User: The target is the crossover junction endodeoxyribonuclease RuvC, and the binder is a nanobody.

Target sequence: MRLLGLDPGLRITGWGVIEVTGNRIGHVADGVVRSDDRLSLAARLAQLHGGIVAVLKAYEPVEAAVEETFVNRNPASTLKLGQARGAVMLAPALAGLVVAEYQPSVVKKAVVGTGGAAKDQVGMMIRTLLPGATLETADAADALAIAICHAHYRAGALSLALARAGGGR

Starting design: QVQLQESGGGLVQAGGSLRLSCAVSGITDPFYVMYWYRQAPGKQRELVAIILLTGLTSYADSAKGRFTISRDNTKNTVYLQMDNLKPEDTAVYYCNAKRDSTSYWGQGTQVTVSS

How does the starting design sit on the target?

Model: Mostly through CDR2. With each chain numbered sequentially rather than by an antibody scheme, binder T57 pairs its backbone with that of target N23 and I25, along a strand. Binder I50, L52 and S58 gather around target L129 on a helix, while binder T54 and L56 reach target H152. From CDR1, Y32 meets a helix end at target K109 to G113. All structures and binding outcomes here come from computation, not measurement.

User: Binder G55 makes a backbone hydrogen bond to target N23. Does the nanobody bind better with G55S?

Model: No, predicted binding is about the same. The serine only grazes N23 and the hydrogen bond is gone, which suggests that this bond contributes little. The starting design remains the working design.

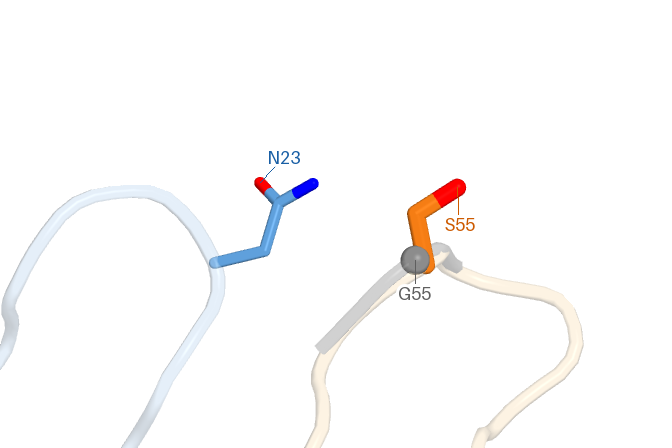
G55S beside target N23, with the old side chain in gray, the new one in orange and target residues in blue. In every panel, a dashed line is a polar contact in that particular model; some don't hold up in repeat predictions, and the text doesn't count them.

User: Binder S58 rests against target L129 and hydrogen-bonds to its backbone. Does S58M sacrifice binding strength?

Model: Yes, a great deal of predicted strength is lost, and no reliable bound arrangement emerges. Methionine is longer and has no hydroxyl, so it probably gives up the hydrogen bond and crowds the site. S58 stays.

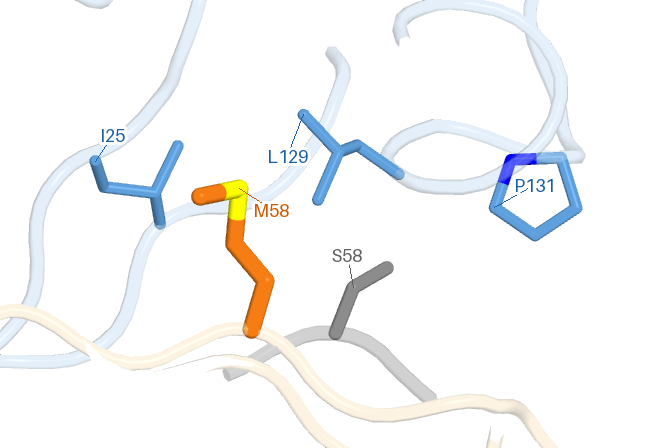
S58M with target I25, L129 and P131.

User: Binder Y32 hydrogen-bonds to the backbone of target K109 and A110 and lies against V112 and G113. Is the Y32M variant predicted to be the better binder?

Model: No, it is predicted to be far worse, and its placement is uncertain. A helix end exposes backbone carbonyls that a tyrosine hydroxyl can satisfy, a role methionine presumably cannot fill. The working design keeps Y32.

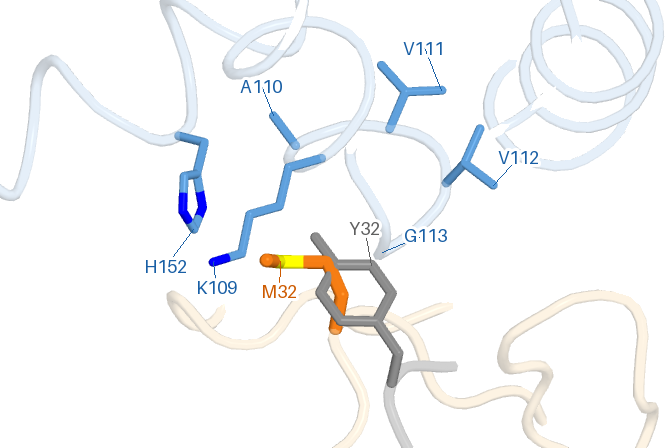
Y32M with target K109 to G113 and H152.

User: Binder I50 sits against target T128 and L129. Will the target be bound less tightly after I50E?

Model: Yes, much less tightly in the prediction, with no dependable pose from which to read new contacts. The likely cost is putting a charge against a leucine, where it would shed water without gaining a partner. I50 is retained.

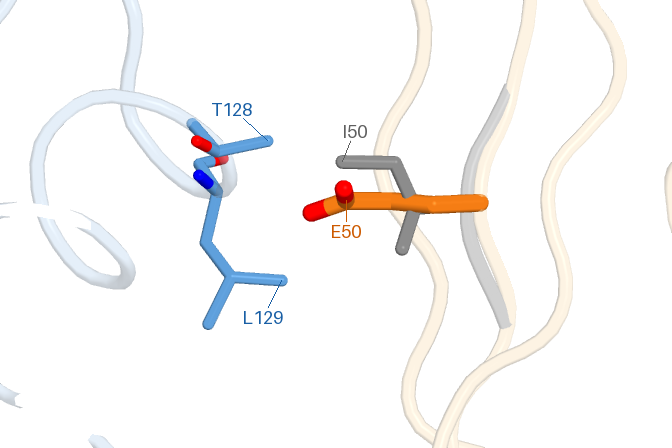
I50E, laid onto the earlier design's pose, with target T128 and L129.

User: Back to binder S58 and its bond to the backbone of target L129. Does S58I improve binding?

Model: No, modelled binding is far worse, and the nanobody has no clear position on the target. Isoleucine might seem a good neighbor for a leucine, but its branched side chain cannot replace the hydrogen bond and may not fit. The change is dropped.

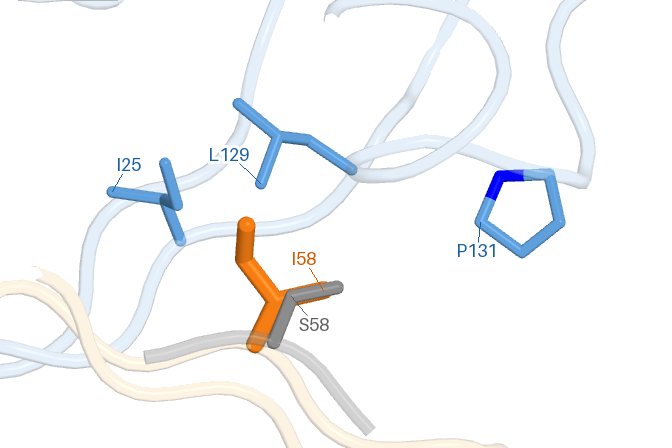
S58I with target I25, L129 and P131.

User: Besides its backbone pairing with target N23 and I25, binder T57 hydrogen-bonds through its side chain to the N23 backbone. Does T57W cost binding strength?

Model: No, predicted strength improves. The backbone pairing survives, and tryptophan now lies against target N23 and R24. The threonine's side-chain bond goes, as do binder G55's bond to target N23 and binder S58's packing against target L129. A broad ring against the amide and the arginine plausibly outweighs those losses. T57W joins the working design.

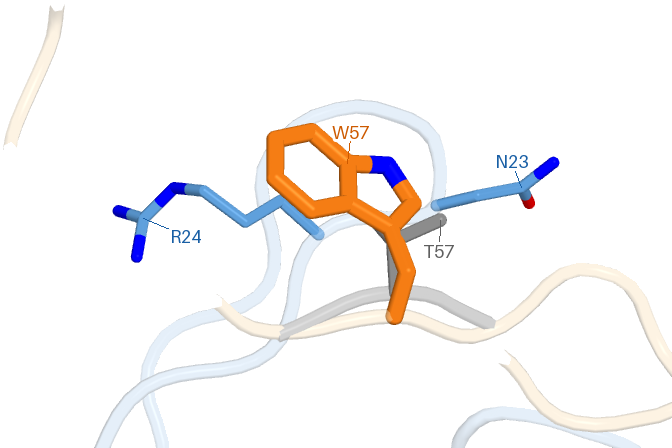
T57W with target N23 and R24.

User: Binder G55 now only brushes target N23. Is the G55L variant predicted to bind better?

Model: Yes, it is predicted to be better. Leucine also makes only glancing contact with N23, so the contacts do not explain the gain. The working design now carries G55L and T57W.

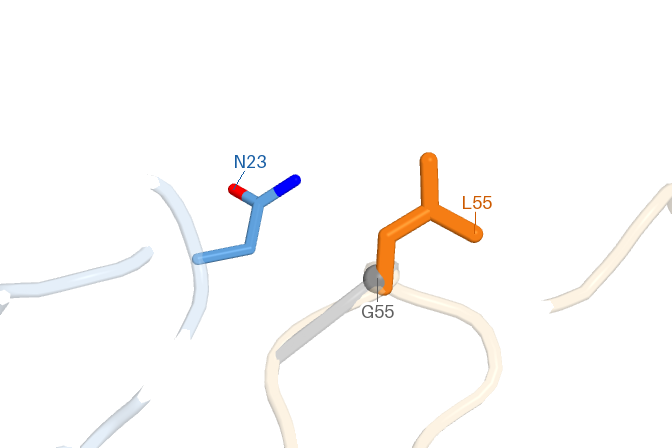
G55L beside target N23.

User: In this design, binder S58 touches target I25 and still bonds to the L129 backbone. Will the target be held less tightly after S58Y?

Model: Yes, the computed hold is far weaker, and no convincing complex forms. Tyrosine has a hydroxyl, but at the far end of a large ring. The site seems to need that group close to the binder's backbone, so serine stays.

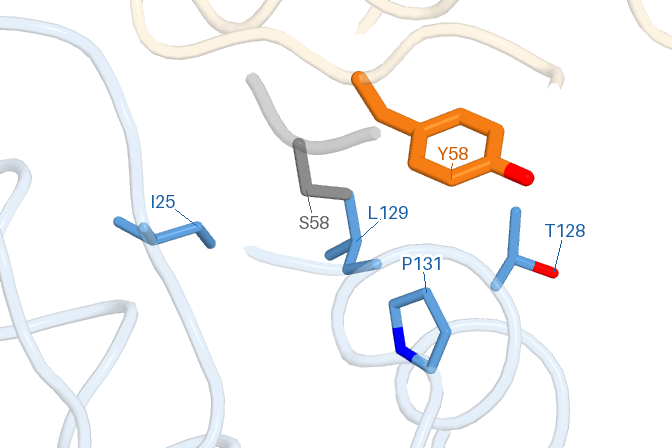
S58Y with target I25, T128, L129 and P131.

User: Binder W57 covers target N23 and R24 and pairs with the backbone of N23 and I25. Does the nanobody bind better with W57T, restoring threonine while keeping binder L55?

Model: No, predicted binding is worse. The backbone pairing persists and binder S58 regains its packing against target L129, but the ring's contacts disappear. Tryptophan thus comes out ahead with either glycine or leucine at binder position 55, supporting the idea that its packing matters. W57 stays.

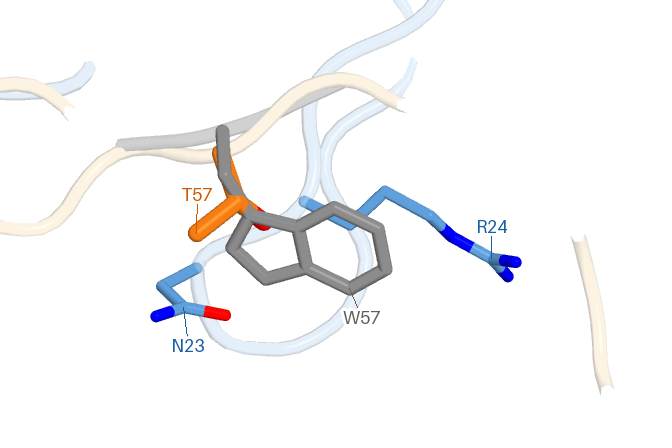
W57T with target N23 and R24.

User: Binder Y32 still bonds to the backbone of target K109 and A110, and now nestles against A110 as well as V112 and G113. Does Y32I sacrifice strength?

Model: Yes, predicted strength falls sharply, leaving no trustworthy pose. Isoleucine is shorter and has neither ring nor hydroxyl. As with methionine, hydrophobic character alone appears insufficient, and the change is set aside.

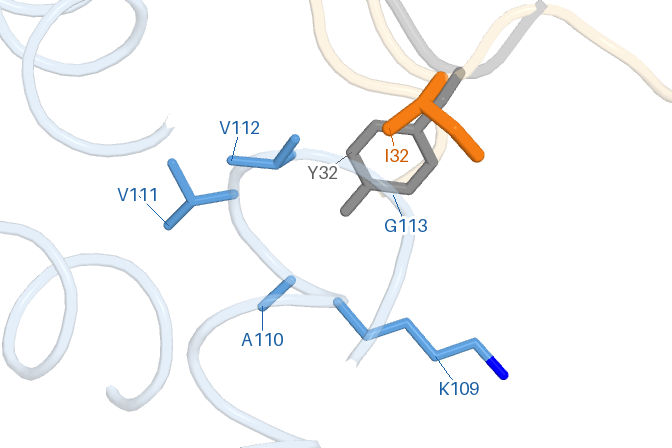
Y32I with target K109 to G113.

User: S58K puts lysine in place of the binder serine that touches target I25 and bonds to L129. Is that variant predicted to be the better binder?

Model: No, it is predicted to be much worse and cannot be placed with confidence. Lysine can donate hydrogen bonds, but it is probably too long, and it brings a charge to largely nonpolar surroundings. Every replacement tried here is larger than serine, which points to limited room. The working design is unchanged.

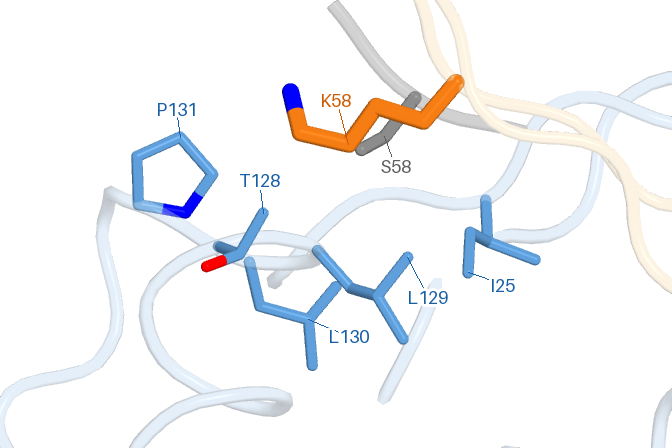
S58K with target I25, T128, L129, L130 and P131.

User: Y32W keeps an aromatic ring where the binder's tyrosine meets target K109, A110, V112 and G113. Will the target be bound less tightly?

Model: Yes, it is expected to be bound far less tightly, and the geometry is unresolved. Tryptophan is bulkier and holds its hydrogen-bond donor in a different place. The helix end seems to suit tyrosine's particular shape and hydroxyl, so Y32 remains.

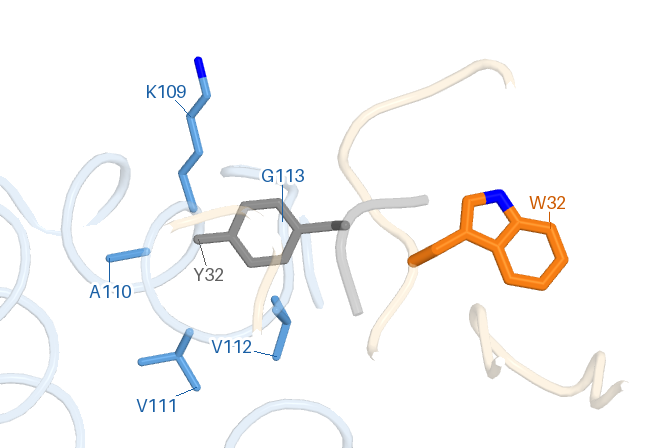
Y32W with target K109 to G113.

User: Binder T54 leans on target H152. Is binding better with T54H?

Model: No, it is computed to be worse. Histidine keeps the H152 contact and adds a hydrogen bond to the backbone of target A110, but binder Y32 loses its packing against that alanine. The histidine may intrude on the tyrosine's site, so that the new bond comes at a net cost. T54 is kept.

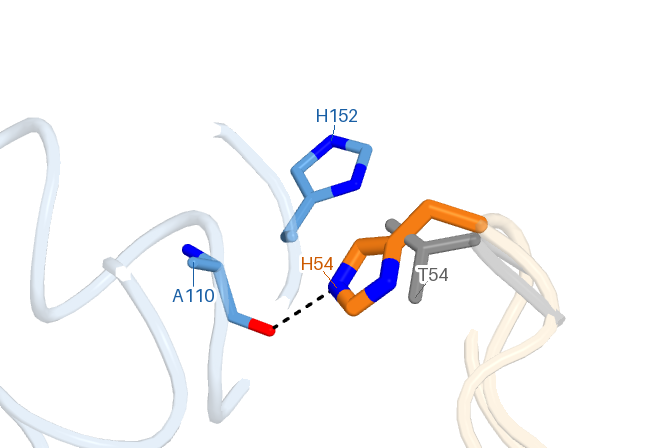
T54H with target A110 and H152.

User: Binder Y59 lies against target R24. Does Y59G give up binding strength?

Model: No, predicted strength rises, although glycine hardly reaches R24. The contacts do not account for this. Removing the ring might give the arginine more freedom beside binder W57, but that is conjecture. Y59G enters the working design.

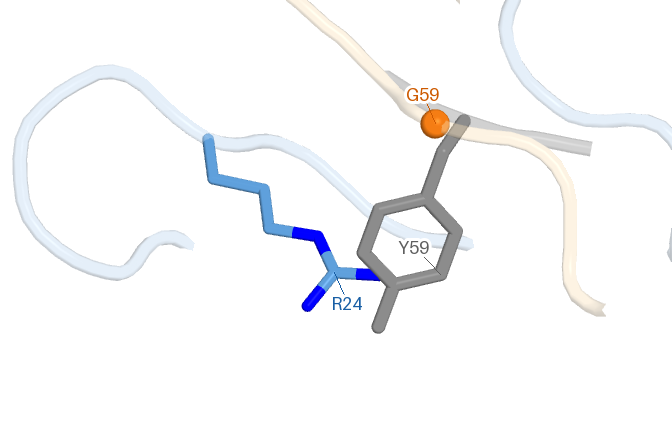
Y59G beside target R24.

User: Binder Y35, in CDR1, makes only faint contact with target M125 and T128. Is Y35H predicted to give the better binder in this trial?

Model: No, it is predicted to be worse. Histidine has no consistent contact with the target. So little contact is lost that the cause is unclear, though tyrosine may help support neighboring binder residues. Y35 stays.

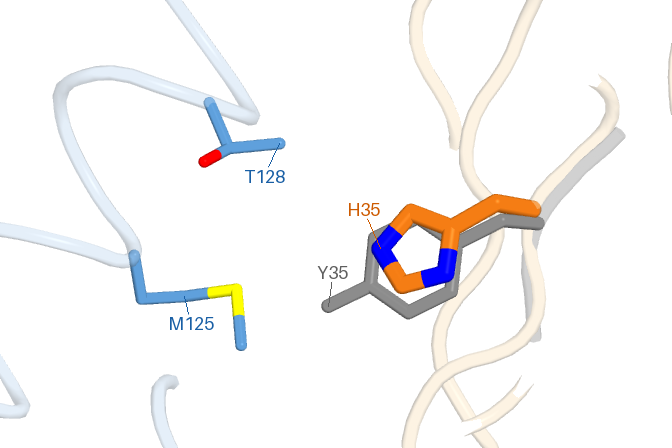
Y35H with target M125 and T128.

User: Which design comes out best overall?

Model: The one carrying G55L, T57W and Y59G. It is predicted to bind far better than the starting design, and its interface is modelled with confidence.

Final design: QVQLQESGGGLVQAGGSLRLSCAVSGITDPFYVMYWYRQAPGKQRELVAIILLTLLWSGADSAKGRFTISRDNTKNTVYLQMDNLKPEDTAVYYCNAKRDSTSYWGQGTQVTVSS

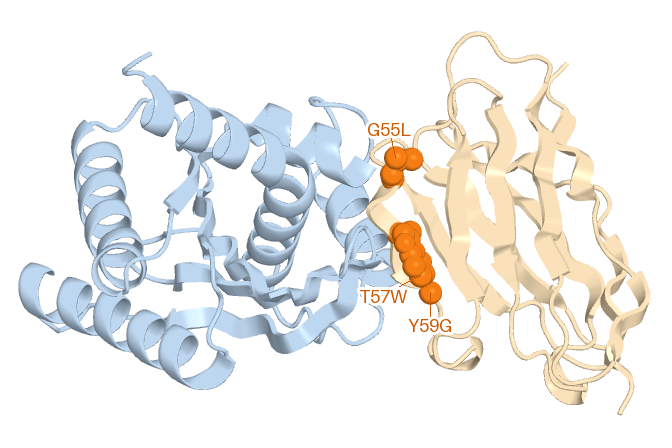
The whole final complex, with the target in pale blue, the binder in pale orange and the side chains that differ from the start as orange spheres.

User: What does this target want from a binder?

Model: The predictions favor precisely placed hydrogen bonds to its exposed backbone. That means tyrosine at binder position 32 for target K109 and A110, and a small serine at binder position 58 for target L129. At binder position 57 they favor tryptophan, which keeps the backbone pairing with target N23 and I25 while laying a ring against N23 and R24.

Largely nonpolar packing surrounds these anchors. Binder I50 and L52 meet target L129, binder V33 meets target M125, and binder T54 and L56 meet target H152, though no trial tests V33, L52 or L56. At the binder's rim, leucine at 55, glycine at 59 and tyrosine at 35 are preferred for reasons the contacts leave open.

The predictions argue most strongly against enlarging binder S58, replacing Y32, even with tryptophan, or putting a negative charge at position 50. They also disfavor histidine at binder position 35, and at 54 despite the hydrogen bond it adds.